Mutations at a nanobody interface with ribosomal protein bS6

The surface that this nanobody covers on bS6, a protein of the small subunit of the bacterial ribosome, consists of several β-strands and an adjoining loop, where aromatic and aliphatic side chains lie among charged ones.

The target sequence is MERRSNGMNKYESIFIINPELGEEKRKEVIDKIKAVITSSGGNLLGLDEWGVRRLAYPVKGCEEGYYCFLNLEAIPAVIESLERNYRTIEEIIKYLSVRIEERKPKPKKIKPKRYRPRIKQEYGNRRYESRRYERR

The starting nanobody sequence is QVQLQESGGGLVQAGGSLRLSCAASGYTSSILNMGWYRQAPGKEREFVAAIDALGDINYADSVKGRFTISRDNAKNTVYLQMNSLKPEDTAVYYCAAELIRGPGELYWGQGTQVTVSS

Predicted starting complex, target first:
Amino acid sequence: MERRSNGMNKYESIFIINPELGEEKRKEVIDKIKAVITSSGGNLLGLDEWGVRRLAYPVKGCEEGYYCFLNLEAIPAVIESLERNYRTIEEIIKYLSVRIEERKPKPKKIKPKRYRPRIKQEYGNRRYESRRYERR
Amino acid sequence: QVQLQESGGGLVQAGGSLRLSCAASGYTSSILNMGWYRQAPGKEREFVAAIDALGDINYADSVKGRFTISRDNAKNTVYLQMNSLKPEDTAVYYCAAELIRGPGELYWGQGTQVTVSS
């Protein structure tokens, strides 16, 4: 009965929603994605709404996007279903899922970096008050 | 972490061509998109071209039709073919990557100088 048995992997998954979408419609998209994971047998470990952020470059006519970040455990078939839904939901303008390996990460070097990777607790929706971008 | 190594810059006559390369190493499976920016002296860094993990490509209007971005997934390398170069294309060209965990934040290469003489 142990979840750590065969076949379950840890994933990080991001999806970016058209920032012009109203709050209620956005919640429907997010709830649909959560339902896809659970109905396919995945274990949703967390969902962070990072809110509206400027994109590095325009995507599908948008210069900003509403970023959502997921942690989950799943067999690969669940990820295939998740990404199929990402592709078919028109309001989702970009996405990526990454398998998280359980091996220890390599030690960081002291050399200066252009950016440091953020640790996950830094991405709580605190920094970006999404309501300022929701509807004008 | 992701590390980016640029190459291919140099001096070229107007109307000529150069091909820039950017090799990514480290945790490359987390890359959401890769692209090129450029910065001329006294100007802000500006977007040139990008390709994302799904293969979608975007160009700045100023380079459309002259520059072509492409990706070799087997080598985790992105290329920028620059044709019909103009003196106005003179700049330091930077490879950049956006990662899944740092949305909106870019990791930058060291930059490579492109100089187009008339």

Residues are numbered sequentially along each chain, without an antibody numbering scheme. All structures and binding effects are computed rather than measured, and may be mistaken. Each variant is made from, and compared with, the best design so far, called the working design.

1. The first variant changes E to M at position 98 in CDR3, where the glutamate hydrogen-bonds to target Y67. The mutation would seem to leave predicted affinity far lower, and it is not retained. No reliable binding pose emerges. Methionine cannot reproduce the carboxylate's bond to tyrosine, which probably helps anchor the loop.

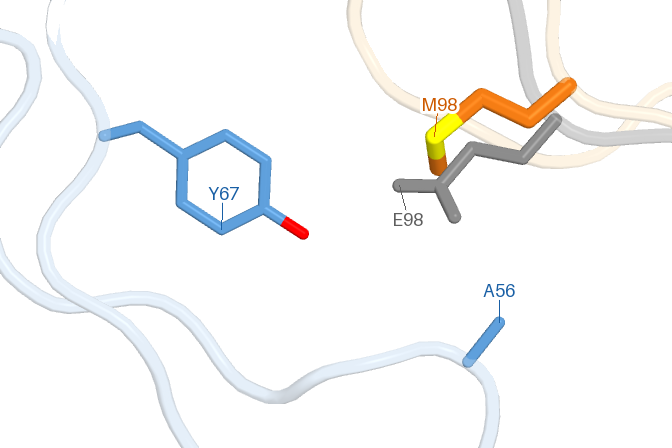
E to M at position 98, overlaid on the earlier pose near target A56 and Y67, with the old side chain gray, the new one orange and target residues blue. Throughout, dashed lines are the polar contacts of just the one model drawn; the description keeps to bonds found in a majority of the models.

2. CDR3 position 103, whose proline rests against target W50, R53 and Y67, is changed from P to V. Against the working design, this is predicted to give a poorer binder, and proline stays. The complex cannot be modelled with confidence. Valine's short, β-branched side chain may fit this patch or the loop's geometry badly.

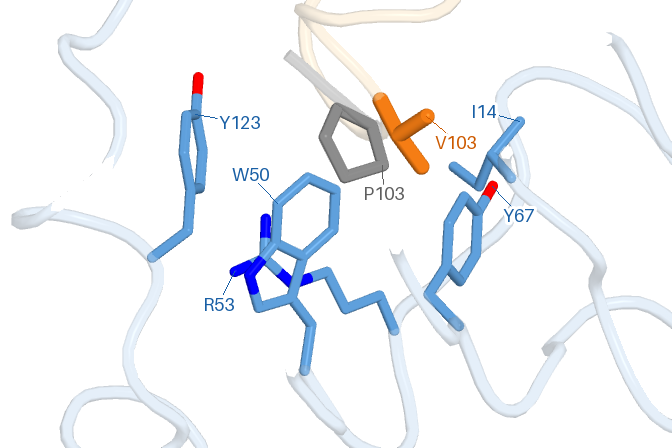
P to V at position 103, overlaid on the earlier pose near target W50, R53 and Y67.

3. Mutating E to Q at position 105 neutralizes a CDR3 residue that only grazes target R116. The variant is expected to bind about as tightly as the working design and is set aside. Glutamine finds no lasting partner, although a shift in pose brings binder S30 against target V98. The charge appears dispensable.

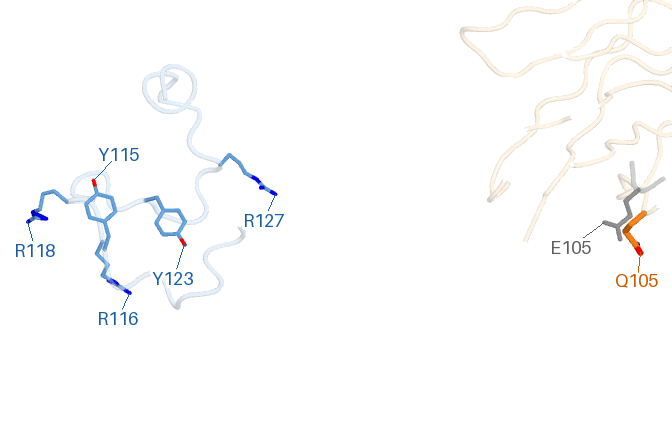
E to Q at position 105, with target Y115, R116 and R118.

4. Position 103 is next changed from P to L, again replacing the contact with target W50, R53 and Y67. Predicted affinity improves, and this variant becomes the working design. Leucine touches only W50. As the pose moves, binder S30 meets target V98, while binder N33 leaves target Y57 and binder I100 leaves target L96. Leucine's longer nonpolar side chain may suit the tryptophan ring better than proline or valine does.

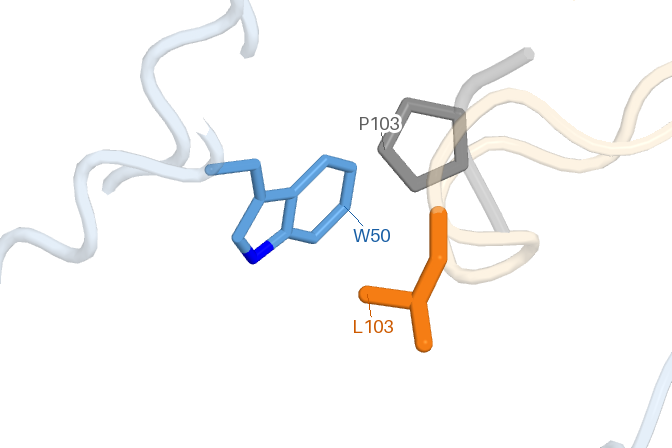
P to L at position 103 beside target W50, with the old binder overlaid on the new pose.

5. In CDR2, N to S at position 58 shortens a side chain lying against target Y57. Computed affinity appears higher, so the mutation is carried forward. Serine keeps the contact, and the adjusted pose returns binder N33 to Y57. A smaller residue plausibly lets this tyrosine settle among its binder neighbours.

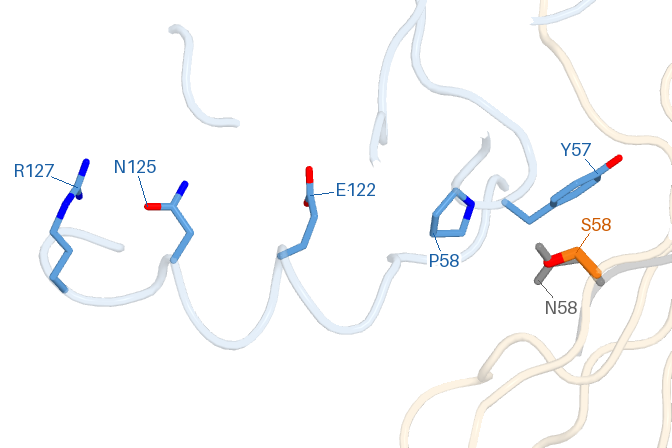
N to S at position 58, with target Y57 and P58.

6. The mutation Y to M at position 107 removes a CDR3 ring that brushes target P112. The binder is predicted to be essentially unchanged in strength, and tyrosine is kept. Methionine makes no persistent contact. In the shifted pose binder I100 reaches target S13, while binder S30 and A53 lose target V98 and L96, respectively. The ring seems to contribute little.

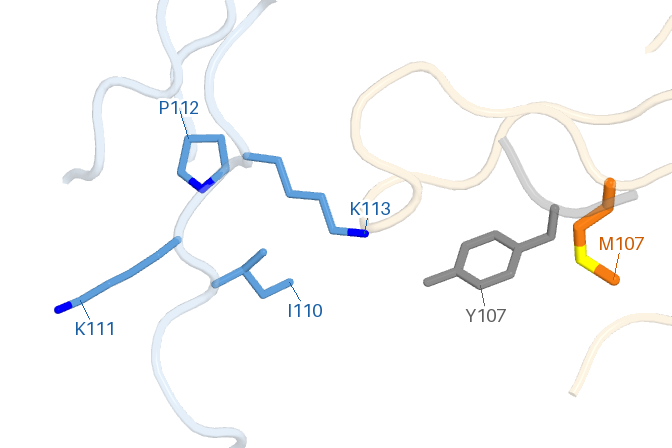
Y to M at position 107, with target K111, P112 and K113.

7. Position 58, where serine now touches target Y57, is changed from S to F. Following this mutation, the nanobody is expected to bind less tightly, so serine remains. Phenylalanine still contacts Y57, in an altered pose. The order of serine, asparagine and phenylalanine suggests that small size matters more here than pairing aromatic rings.

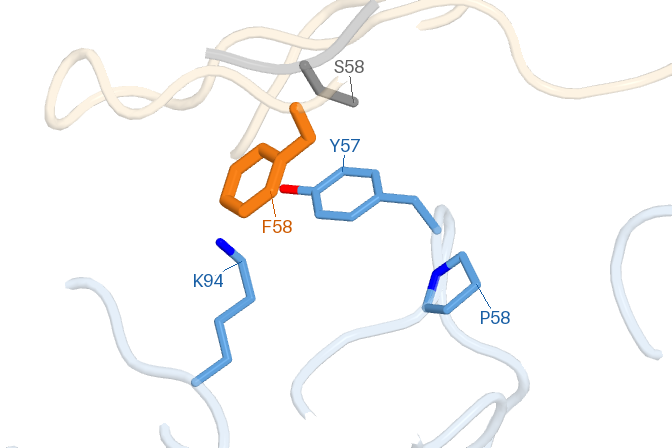
S to F at position 58, with target Y57, P58 and K94.

8. In CDR3, G to D at position 104 adds a charged side chain where glycine lightly contacts target R53, R54 and Y67. Predicted affinity is severely compromised, and the variant is discarded. No dependable pose is found, despite the nearby arginines. The loop may need glycine's backbone freedom, or there may be no room for a side chain.

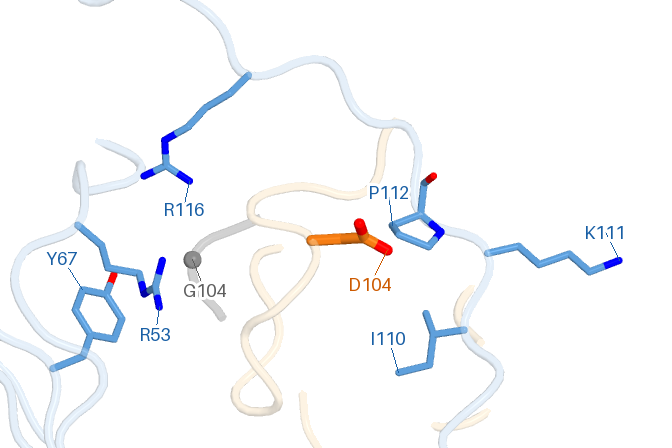
G to D at position 104, overlaid on the earlier pose near target R53 and Y67.

9. The CDR2 leucine that lies against target Y95 and L96 is mutated, L to F at position 54. This would seem to lower modelled affinity greatly, and the working design stands. The variant has no well-defined placement on the target. A broad, rigid ring may be too bulky beside this strand.

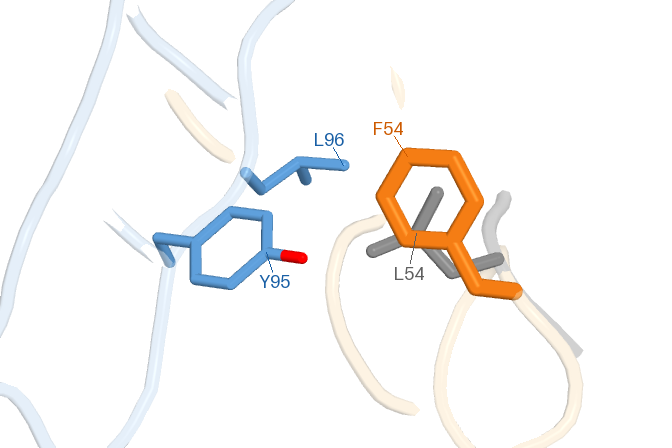
L to F at position 54, with target Y95 and L96.

10. In CDR1, T to A at position 28 trims a residue with no stable target contact. The result is predicted to be about as good a binder as the working design and is not adopted. Alanine likewise has no steady partner, though the pose shifts and binder I100 gains target S13. The position probably lies outside the interface.

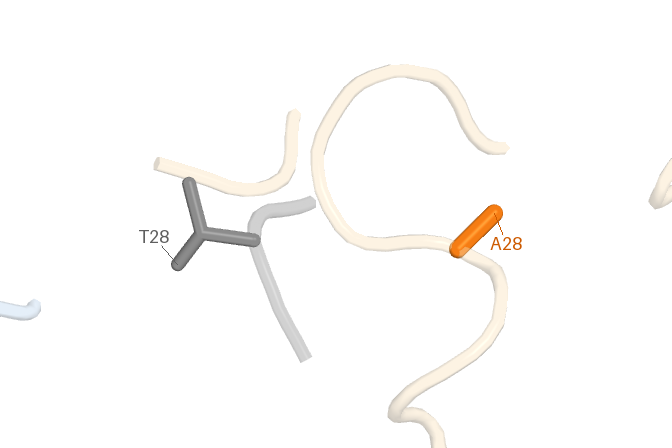
T to A at position 28, with the old binder overlaid on the new pose and no target residue close enough to draw.

11. Changing L to D at position 103 places a carboxylate where leucine contacts target W50. Weaker binding is expected to follow, and leucine is retained. Aspartate forms a salt bridge with target R53 but gives up W50. With the change in pose, binder I100 gains target S13 and binder S30 loses target V98. The ion pair apparently does not repay the lost nonpolar contact.

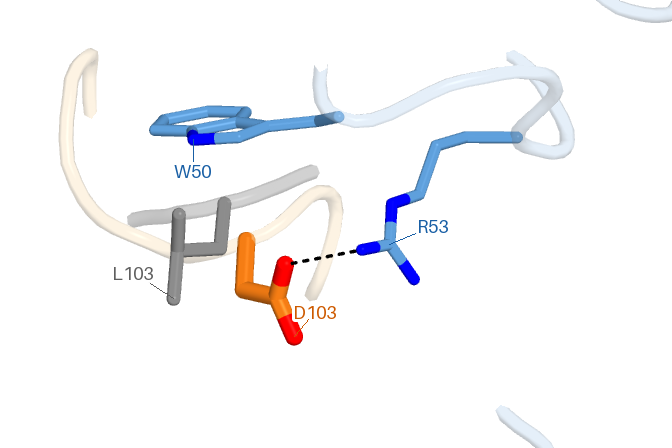
L to D at position 103 near target W50 and R53, with the old binder overlaid on the new pose.

12. Position 105, still only marginally in contact with target R116, is changed from E to F. Computed affinity falls sharply, and the mutation is dropped. No credible pose is obtained, which so slight an original contact does not explain. Since glutamine is tolerated, the cause may be the ring's bulk or hydrophobicity rather than the missing charge.

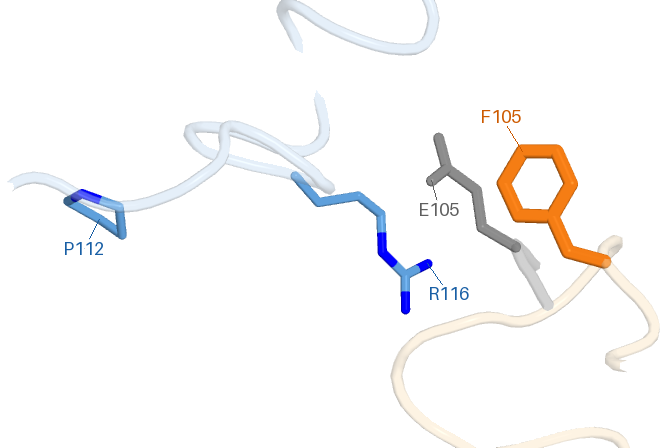
E to F at position 105, with target P112 and R116.

13. The mutation L to Q at position 54 puts an amide in place of the leucine touching target Y95 and L96. Predicted affinity appears far higher, and this becomes the working design. Glutamine stays against Y95 and hydrogen-bonds to its backbone. The pose shifts, adding a contact between binder L103 and target R53. Binder S30 and A53 lose target V98 and L96, respectively, and binder D52 loses its salt bridge to target K94. Satisfying an exposed backbone group on the strand likely outweighs these losses.

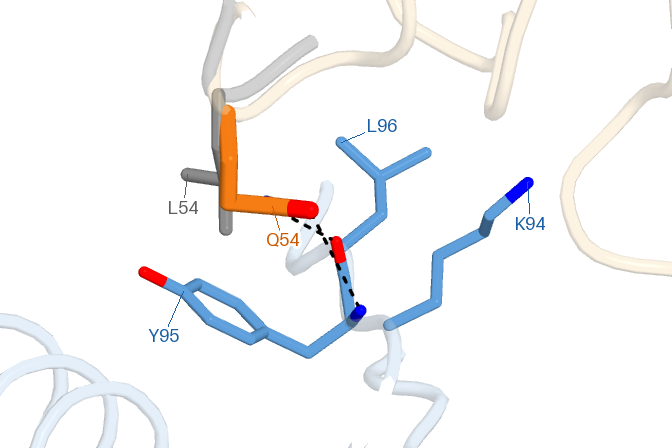
L to Q at position 54 near target K94, Y95 and L96, with the old binder overlaid on the new pose.

14. L to P at position 103 restores the starting residue where leucine now contacts target W50 and R53. Relative to the working design, the reversion is predicted to make a poorer binder, and it is rejected. Proline touches both residues and also target Y67, but the pose moves and binder D52 parts from target K94. The preference for leucine thus persists in this background, perhaps because proline constrains the loop.

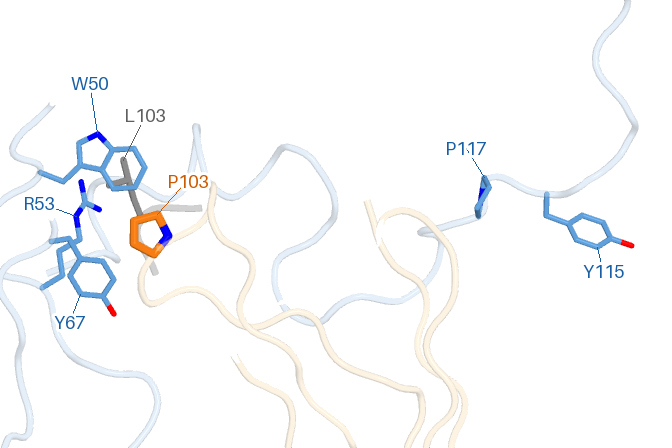
L to P at position 103, with target W50, R53 and Y67.

15. Q to M at position 54 replaces the amide bonded to the backbone of target Y95 with a thioether. The variant is expected to bind less tightly, so glutamine is kept. In a shifted pose, methionine still touches Y95 but makes no hydrogen bond. Because the two side chains have similar reach, this supports the bond as the source of glutamine's advantage.

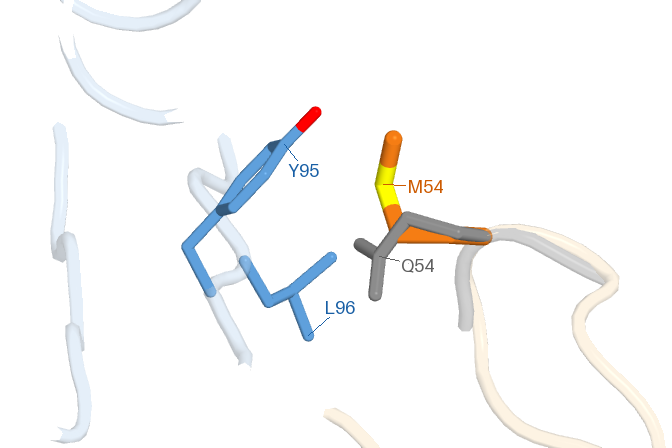
Q to M at position 54 near target Y95 and L96, with the old binder overlaid on the new pose.

The best design overall is variant 13, which combines P to L at position 103, N to S at position 58 and L to Q at position 54. Its interface is modelled with confidence, and it is predicted to bind far better than the starting nanobody.

Its sequence is QVQLQESGGGLVQAGGSLRLSCAASGYTSSILNMGWYRQAPGKEREFVAAIDAQGDISYADSVKGRFTISRDNAKNTVYLQMNSLKPEDTAVYYCAAELIRGLGELYWGQGTQVTVSS

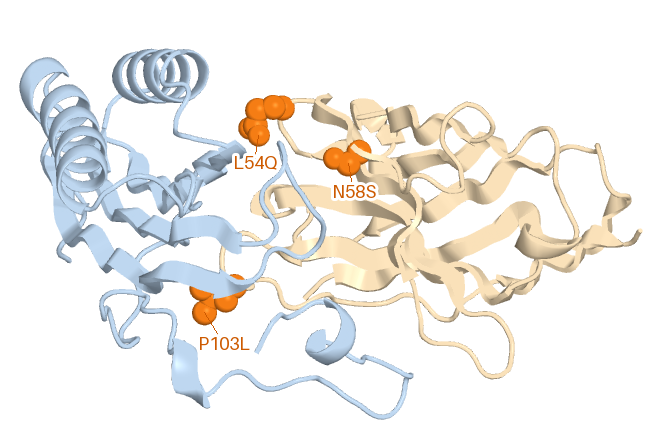
The final complex, with the target pale blue, the binder pale orange and the side chains that differ from the start as orange spheres.

Against this target, the predictions favor two polar anchors: glutamine at binder position 54 for the backbone of target Y95, and glutamate at 98 for target Y67. They also favor leucine at 103 against target W50 and R53, glycine at 104, and a small residue at 58 beside target Y57, which binder N33, F47 and A50 also contact.

Other modelled contacts are untested by mutation. Binder I100 lies across the target strands, including I14, F69 and L96, binder R101 forms a salt bridge with target E12, and binder Y37 hydrogen-bonds to the backbone of target A56.

Binder positions 28 and 107 tolerate the substitutions tried, as 105 does glutamine. The predictions disfavor phenylalanine at 54, 58 or 105, methionine in place of either polar anchor, valine or proline at 103, and aspartate at 103 or 104, even with target arginines close by.